Redesigning an antibody Fv against an EthD domain protein

The target is an EthD domain-containing protein from Elsinoe australis: MSDGKFSIQVLYPASAAPTFNMDYYINVHVKKATDAFKDAGILSCIVSQLDPSSGYCVSTMMIFESKEAVEKNMSGPVAEELRNDVPNFSSEEPISLAGGVVSML

The starting Fv, with VH and VL each numbered sequentially: VH: QVQLVQSGAEVKKPGASVKVSCKASGFTFELSFLHWVRQAPGQRLEWMGWIQEMFDILIYDAKFQGRVTITRDTSASTAYMELSSLRSEDTAVYYCARTRGFFIYFYVWGQGTLVTVSS VL: DIVMTQSPDSLAVSLGERATINCKSSQSLGKKKKKKGGGAWYQQKPGQPPKLLIYWANKRASGVPDRFSGSGSGTDFTLTISSLQAEDVAVYYCKQSGMYSTFGGGTKVEIK

Predicted structure:
């Protein structure tokens, strides 16, 4: 059956900060992602500008209604477009972390 | 650091199947994809398919659809590629290789498994 | 599929000289004009698996000597070895970062 909610966190290294195009990221890249995923189980998408001393400059946290919702979206053509779009706003590849949500308050 | 260790060489007859294993070691929290790539003697590298390690999402190249099966055993940190109905042109070195996150560049490769198909 | 075409098929270069390998994809992965492409380069020595050299067109993978450099955008990518060493004798393959692109046909680099 469906698992509980599922998270994907995308983190951009601090070294990307000097040239990171936040306007493009939010208005083009993330918008494409959330538009494509809105009917496929995405529940929230939070973009945070981080203090680079943390080792990262940008975090995007996405919550999906289930692991199945993430599976549908990862293998589709939009996911390929999104991964190929990264050079348009970041000088560095991000890391992506995934996990089951155990608590939301 | 991640390492990929594959099973040993195989000799098969036409029509048989082969199952190659790929054991991962090393620790990672990142989303990753495990890919299978083969190389016939003197030929270019040829992508066969992948499995997303966390979600068991599978995609096969059309050339191998219907003959290739990729599986995994999470408890053993091992993936498998099975190729059925072998022909002499399936003689190749079979590699597992790993990408990081959603980006398709193969930063870790297994040592390769030679599969020889001969009568 | 995105087809990758390499040139030349083979290249003989004197020790210490520059080697240049070209790769062209049948279409760009990126949608914006003049943007940086996601090309990658692999080195394969006899009896060994491929080894990642360059990703994101111009970034060196960990442990890769700085004589290796990549450049290019859109559909055109170049690998340059600024001063060829004996240990650089290998076959070199390109691939665009898309899942459905082919590997290039390979370029065999030899000592002249």

All structures, and every gain, loss or tie described here, are computed rather than measured.

Problem: In round 1, what does VH p.Phe55Tyr / VL p.Leu29Lys do? VH Phe55 rests on the target's Phe6 and Lys67, and VL Leu29 on its Asn84.

Solution: The pair is predicted to be neutral, so the starting design remains the reference, our best so far. VH Tyr55 adds packing on target residues Ala98 to Gly100, while VL Lys29 has no stable contact. Gains and losses may cancel.

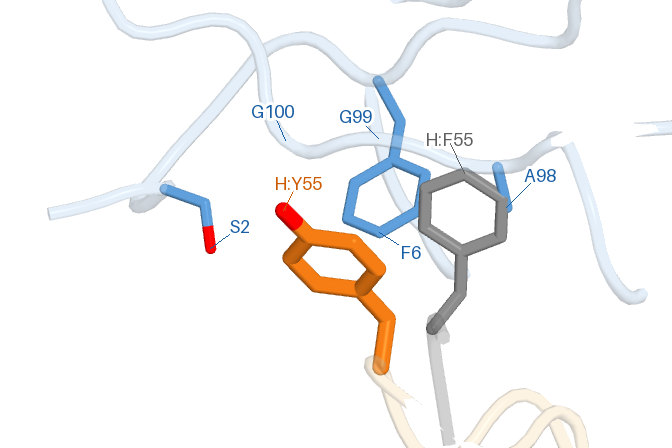
VH p.Phe55Tyr near target Phe6 and Ala98, with the old side chain gray, the new orange and the target blue. In every panel, a dashed line is a polar contact in that particular model; only those that persist from model to model count as bonds in the text.

Problem: What about VH p.Phe103Met / VL p.Gly38Pro in round 2? VH Phe103 covers target Arg83, Val86, Glu93 and Pro94; VL Gly38 makes no lasting contact.

Solution: This variant is predicted to bind better and becomes the reference. VH Met103 keeps most of that patch, and VL Pro38 meets target Pro87. Flexible methionine may fit more easily, or proline may stiffen CDR-L1; neither is tested alone.

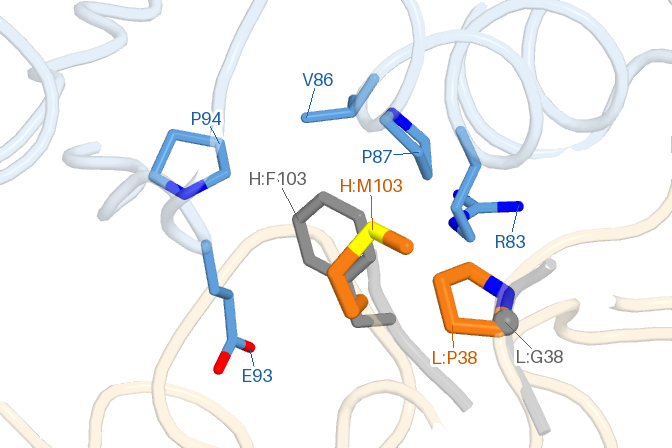
VH p.Phe103Met / VL p.Gly38Pro with target Arg83, Val86, Pro87 and Glu93.

Problem: Round 3 tries VH p.Ile57Trp, where isoleucine sits against target Val70 and Glu71. How does a large ring fare?

Solution: It is expected to hurt and is dropped. The tryptophan lies along target Glu71, Met74 and Ser75, and the binder shifts, probably to accommodate its bulk.

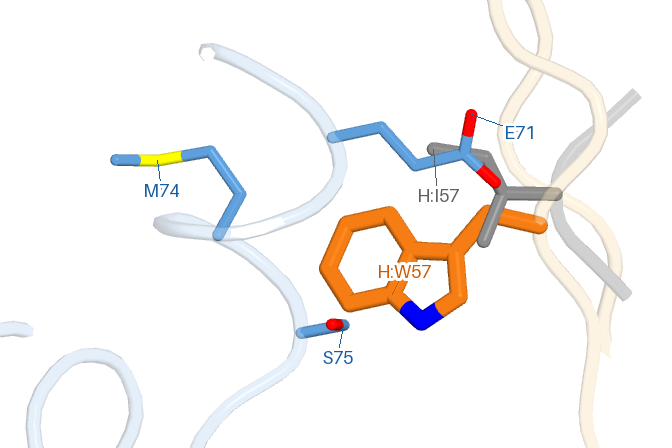
VH p.Ile57Trp beside target Glu71, Met74 and Ser75.

Problem: VH Asp56 has a backbone hydrogen bond with target Lys67, and VH Ile104 grazes target Arg83. What follows from round 4's VH p.Asp56Tyr / VH p.Ile104Asn?

Solution: The variant is predicted to bind far worse and is discarded. No reliable complex emerges, so there are no contacts to tell us which swap is responsible.

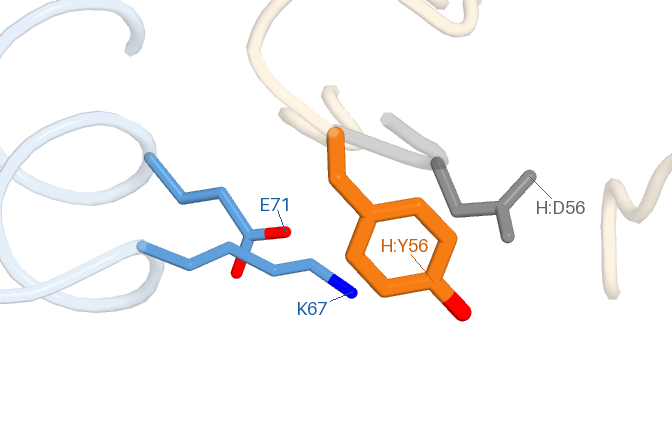
VH p.Asp56Tyr overlaid near target Lys67 and Glu71.

Problem: VL Lys34 has no regular partner on the target. Does VL p.Lys34Gln matter in round 5?

Solution: The swap is predicted to be neutral, and the reference stands. Glutamine only brushes target Glu80, probably too lightly to count.

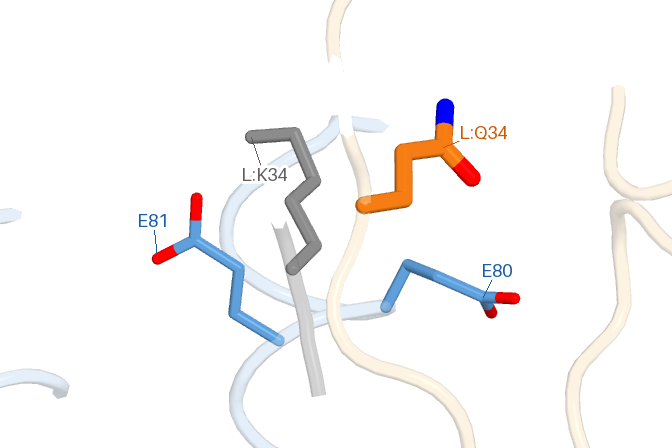
VL p.Lys34Gln near target Glu80 and Glu81.

Problem: What do the hydroxyls of VH p.Phe33Tyr / VH p.Phe55Tyr do in round 6? VH Phe33 touches target Met74 and Ser96; VH Phe55 now lies on target Phe6 and Ala98 to Gly100.

Solution: Predicted binding is about unchanged, so neither is kept. VH Tyr55 adds hydrogen bonds with target Lys67 and Gly100, while VH Tyr33 loses target Ser96. The new bonds may merely replace bonds to water.

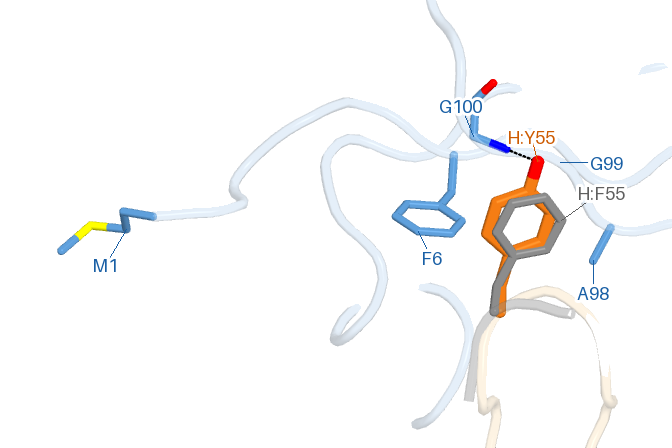
VH p.Phe55Tyr with target Phe6, Ala98, Gly99 and Gly100.

Problem: Round 7 brings VH p.Ile57Gln / VH p.Arg100Tyr. The isoleucine contacts target Val70 and Glu71, and the arginine forms a salt bridge with target Glu93. What happens?

Solution: The pair is predicted to be strongly deleterious and is rejected. Its placement is too uncertain to read, though losing hydrophobic packing, the charge pair or both could explain the drop.

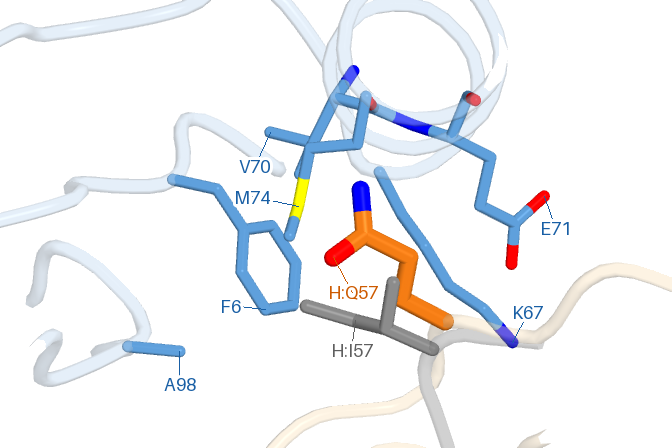
VH p.Ile57Gln overlaid near target Val70, Glu71 and Met74.

Problem: How does VH p.Ile104Leu / VL p.Lys34Gln fare in round 8? VH Ile104 just reaches target Arg83, and VL Lys34 lacks a steady partner.

Solution: Together they are expected to help, giving a new reference. VL Gln34 settles against target Glu81, while VH Leu104 makes no consistent contact. Since the glutamine alone was neutral, the leucine or the combination probably matters, though the contacts do not show how.

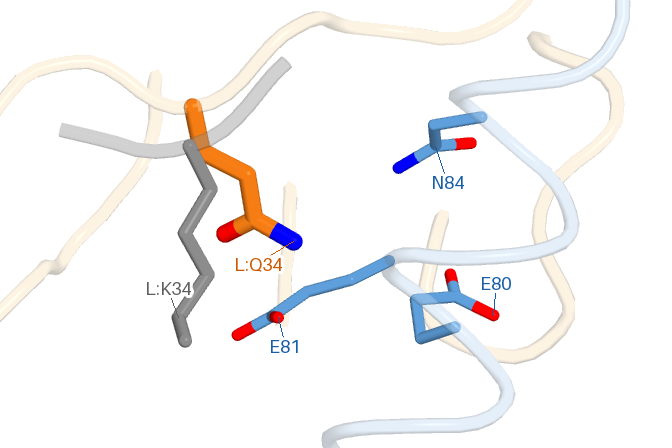
VL p.Lys34Gln with target Glu80, Glu81 and Asn84.

Problem: In round 9, what does reversing a charge with VH p.Asp56Arg do? The aspartate has its backbone hydrogen bond with target Lys67.

Solution: The swap is predicted to weaken binding sharply and is dropped. No trustworthy pose results. Round 4 also replaced this aspartate with something bulky, suggesting that a small acid suits the loop or the nearby lysine.

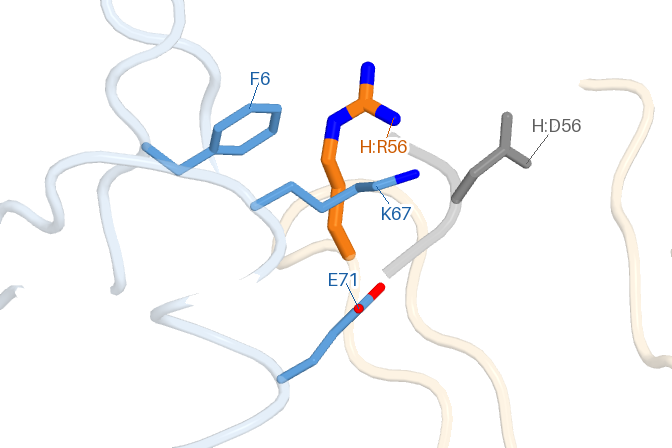
VH p.Asp56Arg overlaid near target Phe6, Lys67 and Glu71.

Problem: VH Ile57 now nestles against target Phe6, Lys67 and Val70, and VH Tyr107 hydrogen-bonds to target Glu93. What does round 10's VH p.Ile57Arg / VH p.Tyr107Arg yield?

Solution: This design is predicted to bind worse, leaving the reference in place. The pose moves, with VH Arg57 bonding to target Ser75 and VH Arg107 pairing with target Glu93. These polar links may not repay the lost packing.

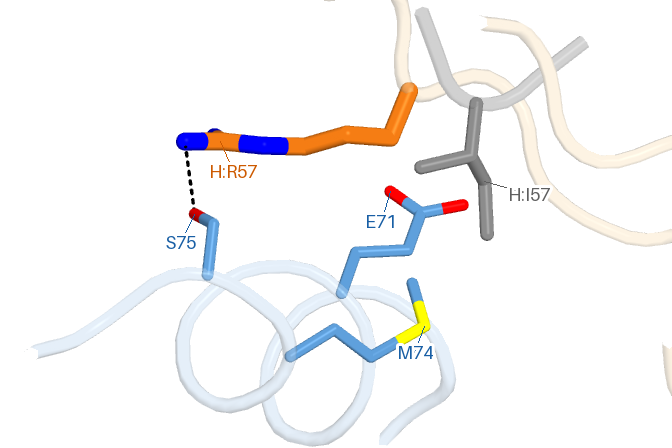
VH p.Ile57Arg beside target Glu71, Met74 and Ser75.

Problem: What comes of VH p.Phe55Thr / VL p.Gly98Asn in round 11? VH Phe55 covers target Phe6 and Ala98 to Gly100; VL Gly98 skims target Glu80 and Asn84.

Solution: The pair is expected to hurt badly and is set aside. No dependable complex forms in the model. Threonine may be too small to replace the ring, or asparagine may crowd CDR-L3.

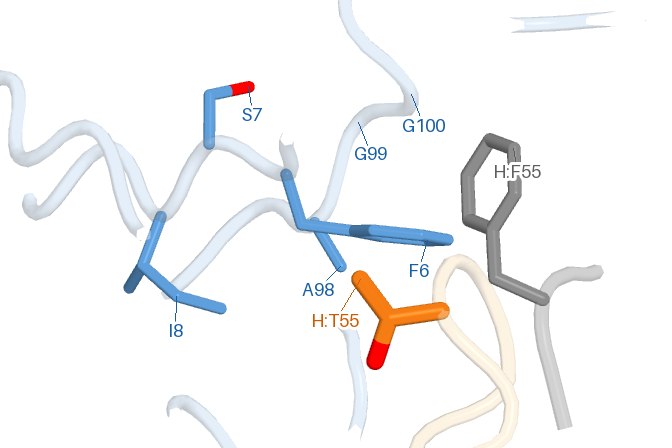
VH p.Phe55Thr overlaid near target Phe6, Ile8 and Ala98.

Problem: VH Tyr105 leans on target Glu93. How does the smaller side chain of VH p.Tyr105Asn do in round 12?

Solution: It is predicted to strengthen binding and joins the reference. Asparagine hydrogen-bonds to target Glu93, and the binder shifts so that VH Leu31 regains its original backbone-to-backbone bond with target Ser96. A compact donor probably suits the carboxylate and lets the binder reseat.

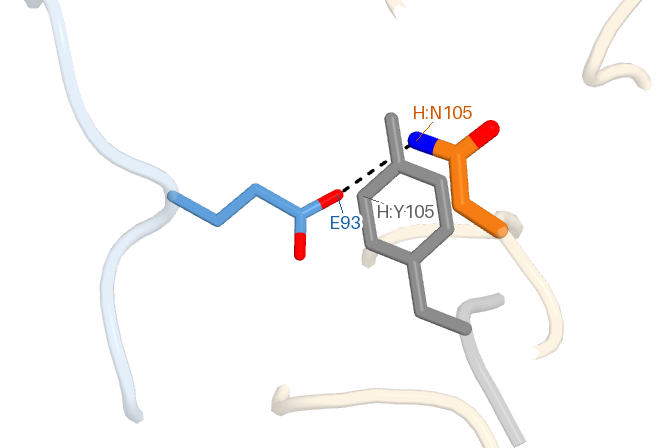
VH p.Tyr105Asn with target Glu93.

Problem: Round 13 tests VH p.Gly101Ser, at a glycine that lightly touches target Pro94 and Ser96. What does a side chain do here?

Solution: The swap is predicted to be strongly deleterious and is not kept. Serine bonds to target Glu93 and touches target Ile95, but VH Leu31 loses its hold on target Ser96 and Ala98. Space may be too tight.

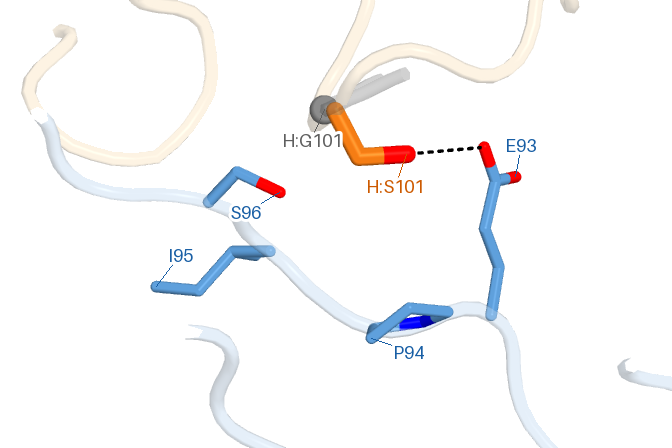
VH p.Gly101Ser beside target Glu93, Pro94, Ile95 and Ser96.

Problem: And VH p.Gly101Ala in round 14, at the same glycine beside target Pro94 and Ser96?

Solution: Alanine is predicted to bind far worse too, so glycine stays. The methyl group presses on target Pro94 to Ser96, and VH Leu31 keeps its contacts. Both results suggest that CDR-H3 needs glycine's tiny size or backbone freedom.

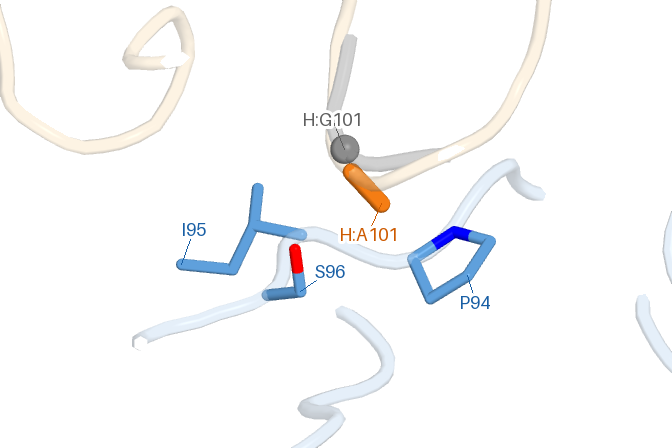
VH p.Gly101Ala beside target Pro94, Ile95 and Ser96.

Problem: VH Phe29 rests on target Leu97, and VL Ser97 is in slight contact with target Glu80 and Asn84. What does VH p.Phe29Pro / VL p.Ser97Asp do in round 15?

Solution: The pair is predicted to weaken binding greatly and is rejected. VH Pro29 hardly reaches the leucine, and VL Asp97 has no stable contact. Lost hydrophobic packing or repulsion from target Glu80 could be responsible.

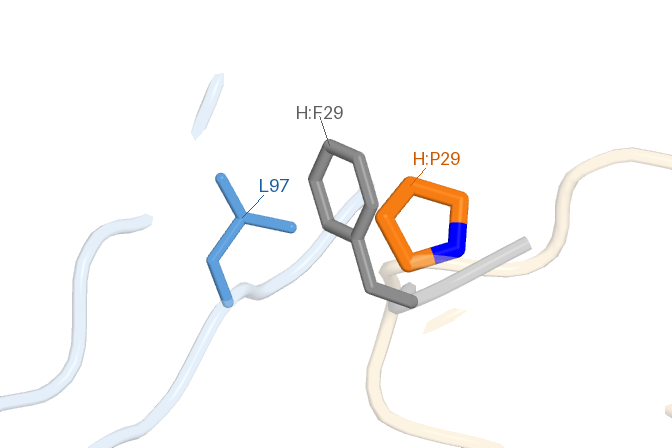
VH p.Phe29Pro near target Leu97.

Problem: In round 16, how does VH p.Glu30Lys fare, where glutamate lies against target Ile95?

Solution: It is expected to hurt, and the reference holds. Lysine finds no steady partner, and neighboring VH Leu31 loses its bond with target Ser96. Glutamate may help position CDR-H1 along this strand.

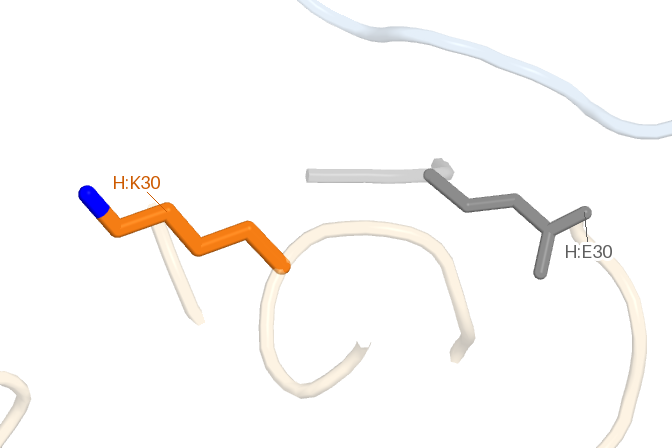
VH p.Glu30Lys, with no target residue close enough to show.

The best design overall comes from round 12 and is predicted to bind far better than the start, with a confidently modelled interface. It carries VH p.Phe103Met / VH p.Ile104Leu / VH p.Tyr105Asn / VL p.Lys34Gln / VL p.Gly38Pro.

Its sequence is: VH: QVQLVQSGAEVKKPGASVKVSCKASGFTFELSFLHWVRQAPGQRLEWMGWIQEMFDILIYDAKFQGRVTITRDTSASTAYMELSSLRSEDTAVYYCARTRGFMLNFYVWGQGTLVTVSS VL: DIVMTQSPDSLAVSLGERATINCKSSQSLGKKKQKKGPGAWYQQKPGQPPKLLIYWANKRASGVPDRFSGSGSGTDFTLTISSLQAEDVAVYYCKQSGMYSTFGGGTKVEIK

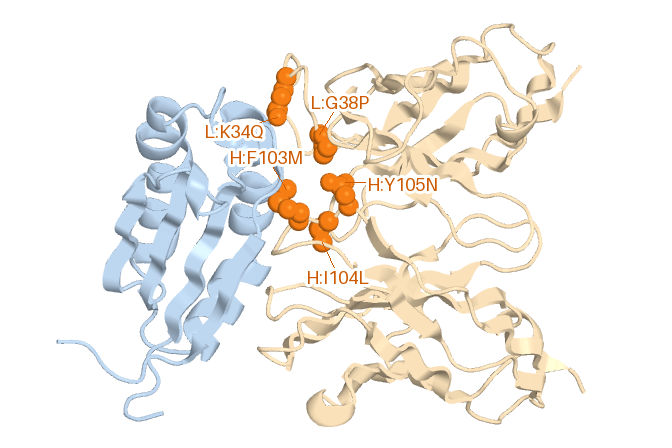
The final complex, with the target pale blue, the binder pale orange and changed side chains as orange spheres.

The predictions favor a binder that follows the target's Ile95 to Ala98 strand with VH Phe29, Glu30 and Leu31, keeping the backbone bond to target Ser96. They favor hydrophobic cover of target Phe6, Ile8, Val70 and Met74 by VH Met54, Phe55 and Phe102, with tyrosine apparently tolerated at VH 55. Target Glu93 suits a small hydrogen-bonding amide at VH 105.

In the final model, hydrophobic VH Met103 and Leu104 meet target Arg83, VL Gln34 and Pro38 meet target Asn84, VL Trp56 covers target Val86 and Pro87, and VL Lys59 pairs with target Glu92.

The predictions argue against even a small side chain at VH Gly101, against charge reversal at VH Glu30 or Asp56, and against bulk at VH Ile57. Polar residues at VH 57 also look unfavorable, though they were tried only alongside other swaps.